Antibody variants against the ribonuclease P protein

The starting design is an antibody Fv that sits along the C-terminal helix of its target, the ribonuclease P protein component from Bacillota.

Target sequence: MKKEYRIKKNEDFQTIIKDKKSVANRKFVIYYKVNDCHLKVGISVSKKLGNAVVRNKTKRQVRMMVHDVFDKTQKMDFIVIVRNKFLESSYKDNIEDLKYLYDKINKRMEK

Starting design: VH: QVQLVQSGAEVKKPGASVKVSCKASGYTFTYYFMHWVRQAPGQGLEWMGRIDPDDSDTKYAPRLQDRVTMTRDTSTSTVYMELSSLRSEDTAVYYCARLVWVGTDYWGQGTTVTVSS VL: DVVMTQSPLSLPVTLGQPASISCKSSQSLLAKNGVTRLNWFQQRPGQSPRRLIYWASKRASGVPDRFSGSGSGTDFTLKISRVEAEDVGVYYCMQLVGSPYTFGQGTRLEIK

Predicted starting complex, target first:
Amino acid sequence: MKKEYRIKKNEDFQTIIKDKKSVANRKFVIYYKVNDCHLKVGISVSKKLGNAVVRNKTKRQVRMMVHDVFDKTQKMDFIVIVRNKFLESSYKDNIEDLKYLYDKINKRMEK
Amino acid sequence: QVQLVQSGAEVKKPGASVKVSCKASGYTFTYYFMHWVRQAPGQGLEWMGRIDPDDSDTKYAPRLQDRVTMTRDTSTSTVYMELSSLRSEDTAVYYCARLVWVGTDYWGQGTTVTVSS
Amino acid sequence: DVVMTQSPLSLPVTLGQPASISCKSSQSLLAKNGVTRLNWFQQRPGQSPRRLIYWASKRASGVPDRFSGSGSGTDFTLKISRVEAEDVGVYYCMQLVGSPYTFGQGTRLEIK
């Protein structure tokens, strides 16, 4: 995922989370906020989910899923928080749960 | 691979009801809306409504809402559309469709319902 | 209800030539997140519809690149750069910006 589509700063993460618009399932919590630019995505993996190797692998997998699922032209900020059930599930099952939450957010974007 | 398989053709008299089934496979049934769309002979497409299979939440087209009921059975991954008080203008092919906001749609094969005396 | 109006309703085209179909909506189809919730569907004779274009301009998987969508606000166009025999059928625009979801009347494309 290219640098222009990443949320890097912690204060930007907190600004989106403070808006309190979210969807969740057993795999993810996704906070979202409309912006005036293009797609911006931050990925958060808690230290409780594993060591640095596990967390970095998890972030790479989620970045691949986001690249495949999230449209880059939409004017949205997302924070994708990974939950423990992710680690117990296949890539196929995890990407389907991501697609589901993304579709749920898109339903909320009706006029 | 996603499949939507509908029940077979029906012939009905005016005033009767019809219930069309749509069995889904190849994806998590409760994750996506199921839509119903009909097409009268030689005519365009008409959206009838949709059901959320997760909680049975429905939205119906206003001109049909008094006569249409959509239900689902999660144990068989099947959606049903029932249309009551049938009229000759309800003669149509009835489609179920999984329409997502992004990506590929899937449609059932269609169910022909003929309403004649 | 959002009214979707297509033109032309009948479109005879010579094989290998371009085709263009217009769709106009009675309201803006722009969603809160800046995407335009307009689909284009193709229905070949005797078949179920299939989606060609979503979000006004994004091709669905497996759709040839000779199909393109454009437009914003209330005015939209589906283009076929070079019509092939398999393109015969009826084309519909559909809005998904609000319930009830609505289709255009359809444009019948035929080879002349």

Heavy- and light-chain residues carry the prefixes H: and L:, numbered sequentially along each chain, and unprefixed residues are the target's. The heavy chain covers the helix from Asp97 to Lys107. The light chain holds the helix's end around Met109, the tail of Glu110 and Lys111, and a neighbouring stretch from Asp71 to Met76. All structures and binding changes here are computed predictions, with no measurement to confirm them.

Q: In CDR-H1, H:Phe33 rests against Lys107. Is tryptophan in place of H:Phe33 an upgrade?

A: Yes, a predicted upgrade, and it becomes the running best. Tryptophan also rests against Lys107, while L:Ser99 gains a backbone hydrogen bond to Glu110. The benefit may come from a small adjustment of the surrounding interface.

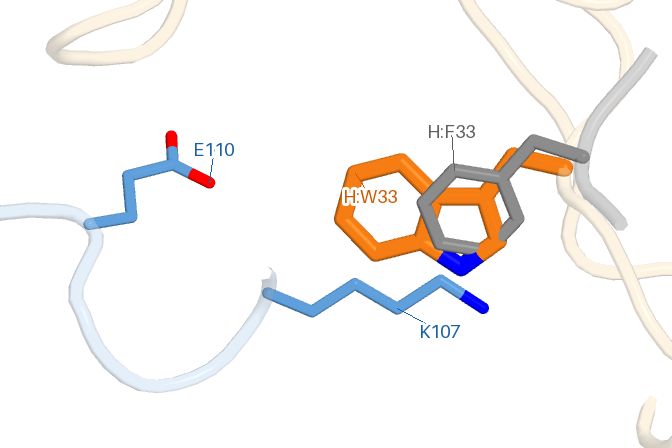
Tryptophan (orange) in place of H:Phe33 (gray), with the target's Lys107 and Glu110 in blue. The close-ups each come from a single predicted structure, whose polar contacts are dashed; the text counts only contacts that most of the models share.

Q: H:Trp33 now lies against Lys107. Does glutamine in place of H:Trp33 raise, lower or preserve binding?

A: It preserves predicted binding, and tryptophan stays. Glutamine keeps the Lys107 contact, and H:Trp101 adds packing against Asp103. A large ring is apparently unnecessary here.

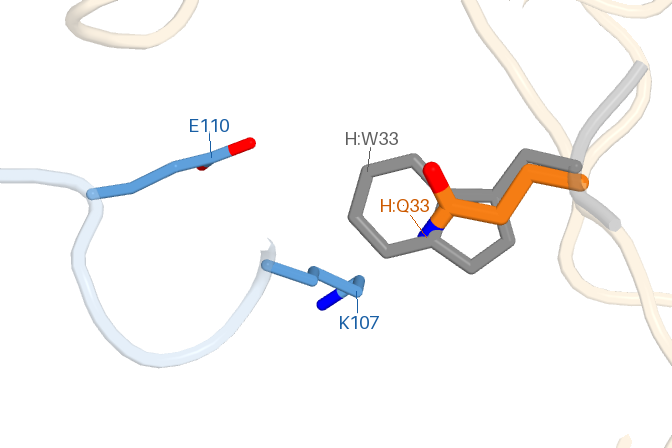
Glutamine in place of H:Trp33, with Lys107 and Glu110.

Q: In CDR-L2, L:Lys58 forms a salt bridge with Asp71. In the model, does isoleucine in place of L:Lys58 tighten or loosen the complex?

A: Neither; the modelled complex holds about as well, and lysine stays. Isoleucine touches Asp71 without pairing charges. The salt bridge seems worth little, as is common where water competes for the charges.

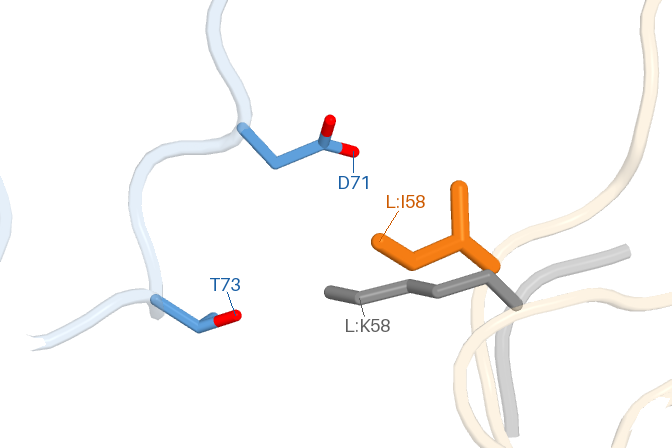
Isoleucine in place of L:Lys58, with Asp71 and Thr73.

Q: In CDR-L3, L:Ser99 has a backbone hydrogen bond to Glu110. Is aspartate in place of L:Ser99 an upgrade?

A: No, a predicted downgrade, so serine stays. Aspartate finds no lasting contact, and backbone bonds from L:Ser28 to Lys111 and from L:Lys32 to Met109 disappear, though L:Arg37 and H:Trp101 gain contacts. Repulsion from Glu110 probably disturbs the hold on the tail.

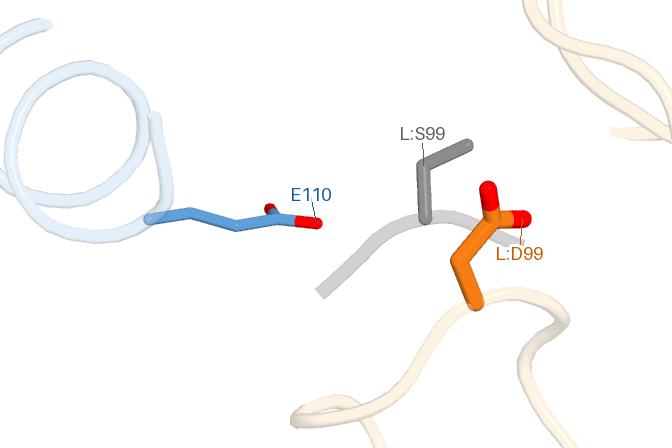
Aspartate in place of L:Ser99, with Glu110.

Q: In CDR-L1, L:Arg37 hydrogen-bonds to the backbone of Asn106 and leans on Met109. Does phenylalanine in place of L:Arg37 raise, lower or preserve binding?

A: It raises predicted binding and joins the running best. The ring lies against Asn106 and Met109, L:Ala31 reaches Met109, and L:Trp55 reaches Asn106, although L:Ser99 loses its bond to Glu110. Methionine's greasy side chain likely prefers an aromatic neighbour to a charged one.

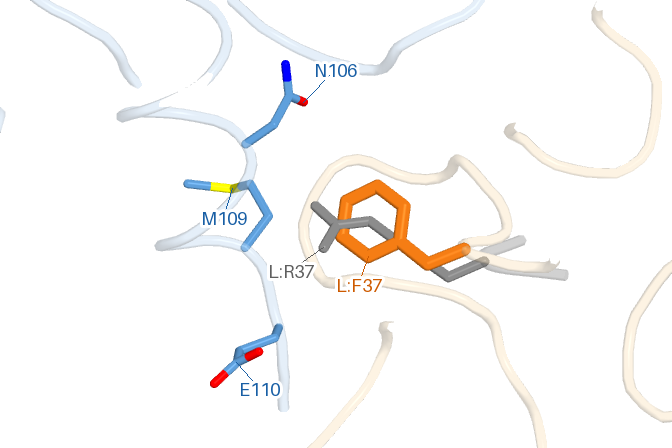
Phenylalanine in place of L:Arg37, with Asn106, Met109 and Glu110.

Q: Also in CDR-L1, L:Ser28 makes a backbone hydrogen bond to Lys111. In the model, does isoleucine in place of L:Ser28 tighten or loosen the complex?

A: Neither; modelled binding is about the same, and serine stays. Isoleucine only grazes Lys111. Chain ends are often mobile, which may make this bond cheap to lose.

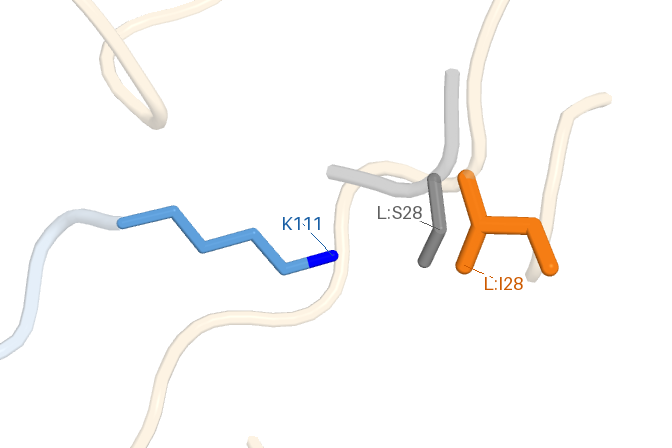
Isoleucine in place of L:Ser28, with Lys111.

Q: In CDR-H1, H:Tyr31 hydrogen-bonds to Asp97 and lies against both Asp97 and Tyr100. Is aspartate in place of H:Tyr31 an upgrade?

A: No, a large predicted downgrade, so tyrosine stays. Aspartate touches Tyr100 but loses Asp97, and the antibody shifts on the target. Losing tyrosine's reach to Asp97 is the likely cost, perhaps compounded by repulsion between the carboxylates.

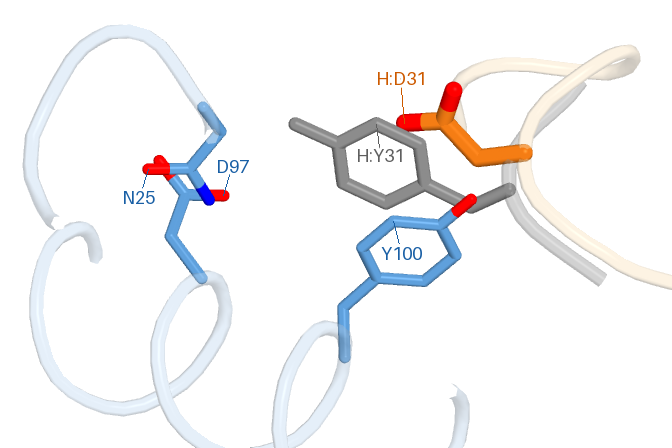
Aspartate in place of H:Tyr31, with Asn25, Asp97 and Tyr100.

Q: In CDR-H3, H:Trp101 makes a backbone hydrogen bond to Asp103 and covers Asn106 and Lys107. Does phenylalanine in place of H:Trp101 raise, lower or preserve binding?

A: It preserves computed binding, and tryptophan stays. Phenylalanine keeps those contacts, though L:Phe37 and L:Trp55 part from Asn106. The smaller ring appears sufficient for this stretch of helix.

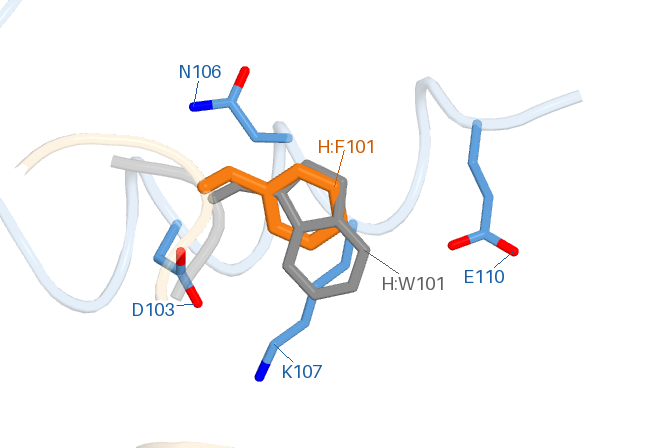
Phenylalanine in place of H:Trp101, with Asp103, Asn106, Lys107 and Glu110.

Q: In CDR-L3, L:Gly98 just brushes Glu110. In the model, does arginine in place of L:Gly98 tighten or loosen the complex?

A: Neither; predicted binding hardly moves, and glycine stays. Arginine skims Lys111 without forming a salt bridge to Glu110, and L:Ser28 loses its bond to Lys111. An unpaired charge presumably has little to offer.

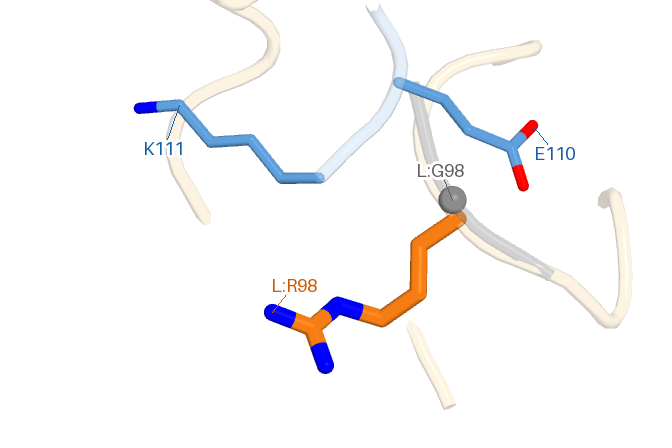
Arginine in place of L:Gly98, with Glu110 and Lys111.

Q: L:Phe37 sits against Asn106 and Met109. Is asparagine in place of L:Phe37 an upgrade?

A: No, a predicted downgrade, so phenylalanine stays. Asparagine makes only glancing contact with Glu110, and L:Ala31 also lets go of Met109. Taken with the arginine comparison, this suggests that the site wants nonpolar bulk.

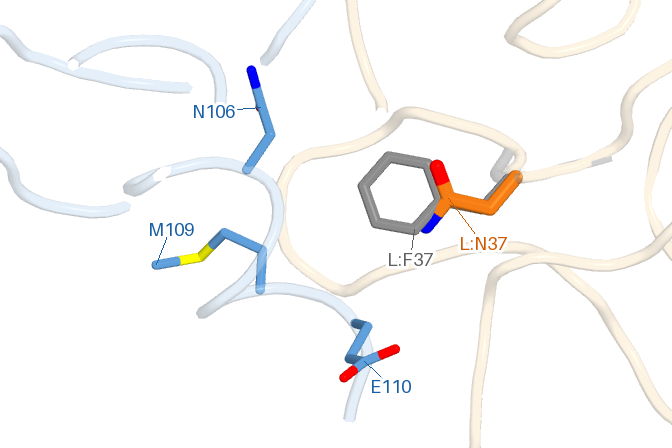
Asparagine in place of L:Phe37, with Asn106, Met109 and Glu110.

Q: In CDR-L3, L:Val97 rests against Lys111, and their backbones share a hydrogen bond. Does threonine in place of L:Val97 raise, lower or preserve binding?

A: It is expected to preserve it, and valine stays. Threonine loses the packing but keeps the bond, probably because its similar branched shape supports the same backbone position.

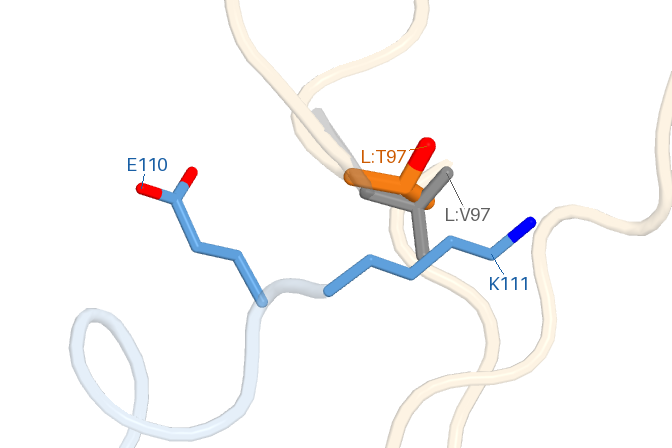
Threonine in place of L:Val97, with Glu110 and Lys111.

Q: In CDR-H3, H:Val102 touches Tyr102 and has a backbone hydrogen bond to Asp103. In the model, does serine in place of H:Val102 tighten or loosen the complex?

A: It tightens the modelled complex and joins the running best. Serine only brushes Tyr102, Asp103 and Asn106, while Asn106 loses its hydrogen bond with L:Asn33 and its packing with L:Phe37. These contacts do not explain the gain.

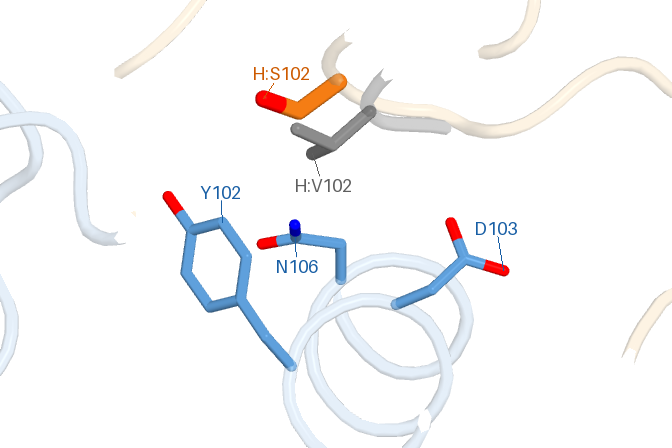
Serine in place of H:Val102, with Tyr102, Asp103 and Asn106.

Q: In CDR-L1, L:Lys32 lies against Met109 and bonds to it backbone to backbone. Is arginine in place of L:Lys32 an upgrade?

A: No, more of a sidegrade in the prediction, so lysine stays. Arginine keeps those contacts and adds a hydrogen bond to the backbone of Arg108, but it also approaches the positive Lys21. Bond and repulsion may cancel.

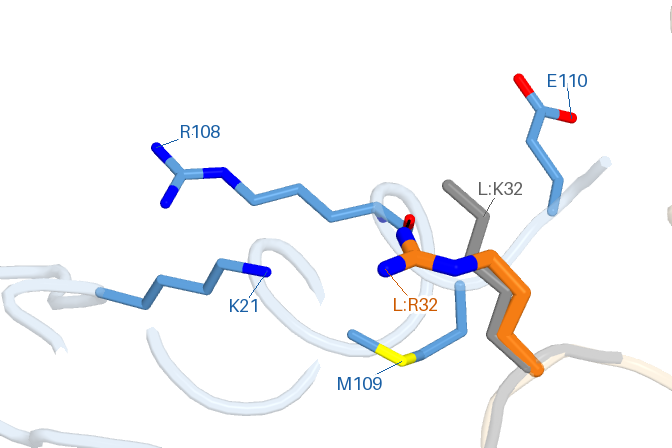
Arginine in place of L:Lys32, with Lys21, Arg108 and Met109.

Q: H:Tyr31 still spans Asp97 and Tyr100, hydrogen-bonding to the former. Does isoleucine in place of H:Tyr31 raise, lower or preserve binding?

A: It lowers predicted binding sharply, and tyrosine stays. Like aspartate, isoleucine keeps only Tyr100. Since an uncharged replacement also fares badly, the lost hold on Asp97 is the likelier common cause.

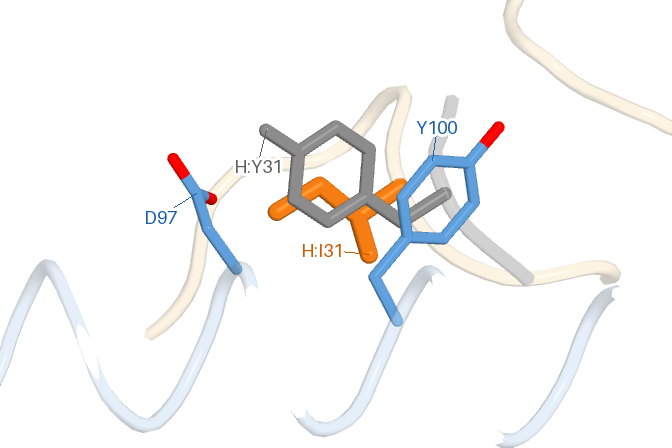
Isoleucine in place of H:Tyr31, with Asp97 and Tyr100.

Q: In CDR-L1, L:Val35 nestles against Gln74 in a target loop. In the model, does tyrosine in place of L:Val35 tighten or loosen the complex?

A: It greatly loosens the modelled complex, so valine stays. Tyrosine hydrogen-bonds to Asp71, Gln74 and Tyr102, and new contacts appear elsewhere. However, L:Lys32 loses its backbone bond to Met109, H:Tyr32 leaves Asp103, and L:Trp55 leaves Asn106. The bulky ring may make its bonds at the expense of the wider fit.

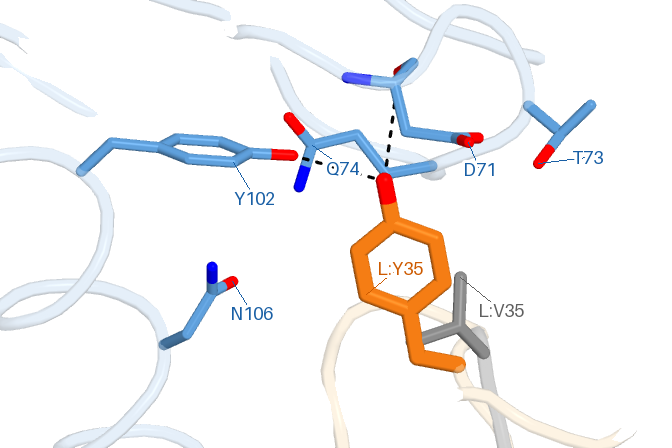
Tyrosine in place of L:Val35, with Asp71, Gln74, Tyr102 and Asn106.

Q: With H:Ser102 now beside it, H:Trp101 retains its backbone bond to Asp103 and its packing against Asn106 and Lys107. Is phenylalanine in place of H:Trp101 an upgrade in this setting?

A: No, again a predicted sidegrade, and tryptophan stays. Phenylalanine makes the same contacts, so the neighbouring mutation seems not to alter this position's tolerance.

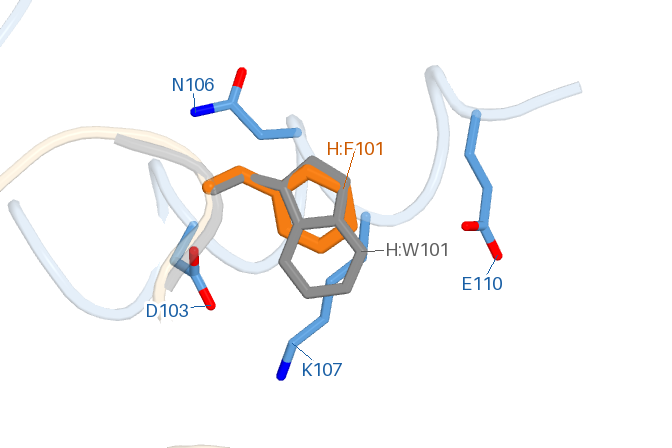
Phenylalanine in place of H:Trp101, with Asp103, Asn106, Lys107 and Glu110.

Q: Starting from those same contacts with Asp103, Asn106 and Lys107, does glutamine in place of H:Trp101 raise, lower or preserve binding?

A: It preserves predicted binding, and tryptophan stays. Glutamine keeps them all and adds a hydrogen bond to Glu110, which L:Phe37 now touches too. What likely matters is the backbone bond and modest packing, which all three residues supply.

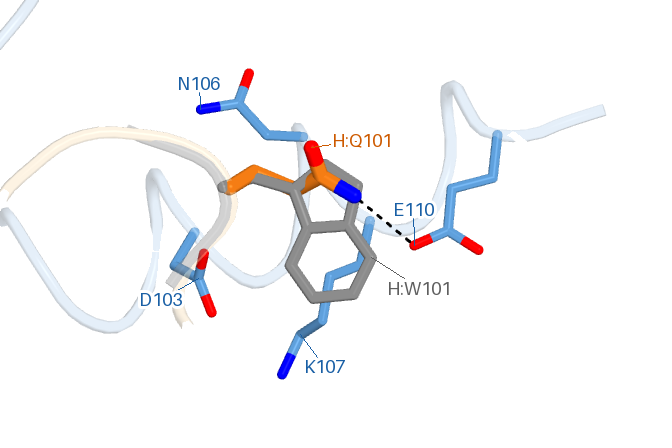
Glutamine in place of H:Trp101, with Asp103, Asn106, Lys107 and Glu110.

The best variant overall carries tryptophan in place of H:Phe33, phenylalanine in place of L:Arg37 and serine in place of H:Val102. It is predicted to bind far better than the starting design, and its interface is modelled with confidence.

Final design: VH: QVQLVQSGAEVKKPGASVKVSCKASGYTFTYYWMHWVRQAPGQGLEWMGRIDPDDSDTKYAPRLQDRVTMTRDTSTSTVYMELSSLRSEDTAVYYCARLVWSGTDYWGQGTTVTVSS VL: DVVMTQSPLSLPVTLGQPASISCKSSQSLLAKNGVTFLNWFQQRPGQSPRRLIYWASKRASGVPDRFSGSGSGTDFTLKISRVEAEDVGVYYCMQLVGSPYTFGQGTRLEIK

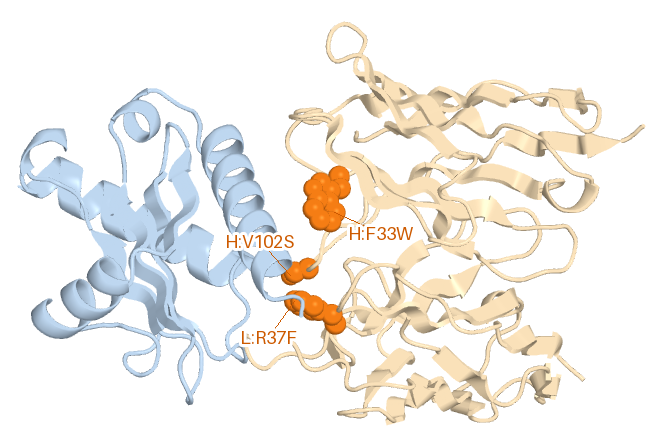
The final complex, with the target pale blue, the antibody pale orange and the side chains that differ from the start as orange spheres.

What, then, does this target want? Along the helix, the predictions favor tyrosine at H:31, long enough to hydrogen-bond to Asp97 while lying against Tyr100. Beside Lys107, tryptophan at H:33 beats phenylalanine, and glutamine does about as well as tryptophan. H:101 accepts a ring or glutamine, each keeping the backbone bond to Asp103, while H:102 does better with small, polar serine than with valine.

On the light chain, the predictions favor a nonpolar ring at L:37 against Met109, compact valine at L:35 against Gln74, and neutral serine at L:99 near Glu110. The backbone bond between L:Lys32 and Met109 may be worth protecting, since both variants that lose it fare worse, whereas the salt bridge to Asp71 and the bond from L:Ser28 to Lys111 look dispensable. The predictions argue against shortening H:31, placing a small polar residue at L:37, adding negative charge at L:99 or putting a bulky ring at L:35, even one that brings new hydrogen bonds.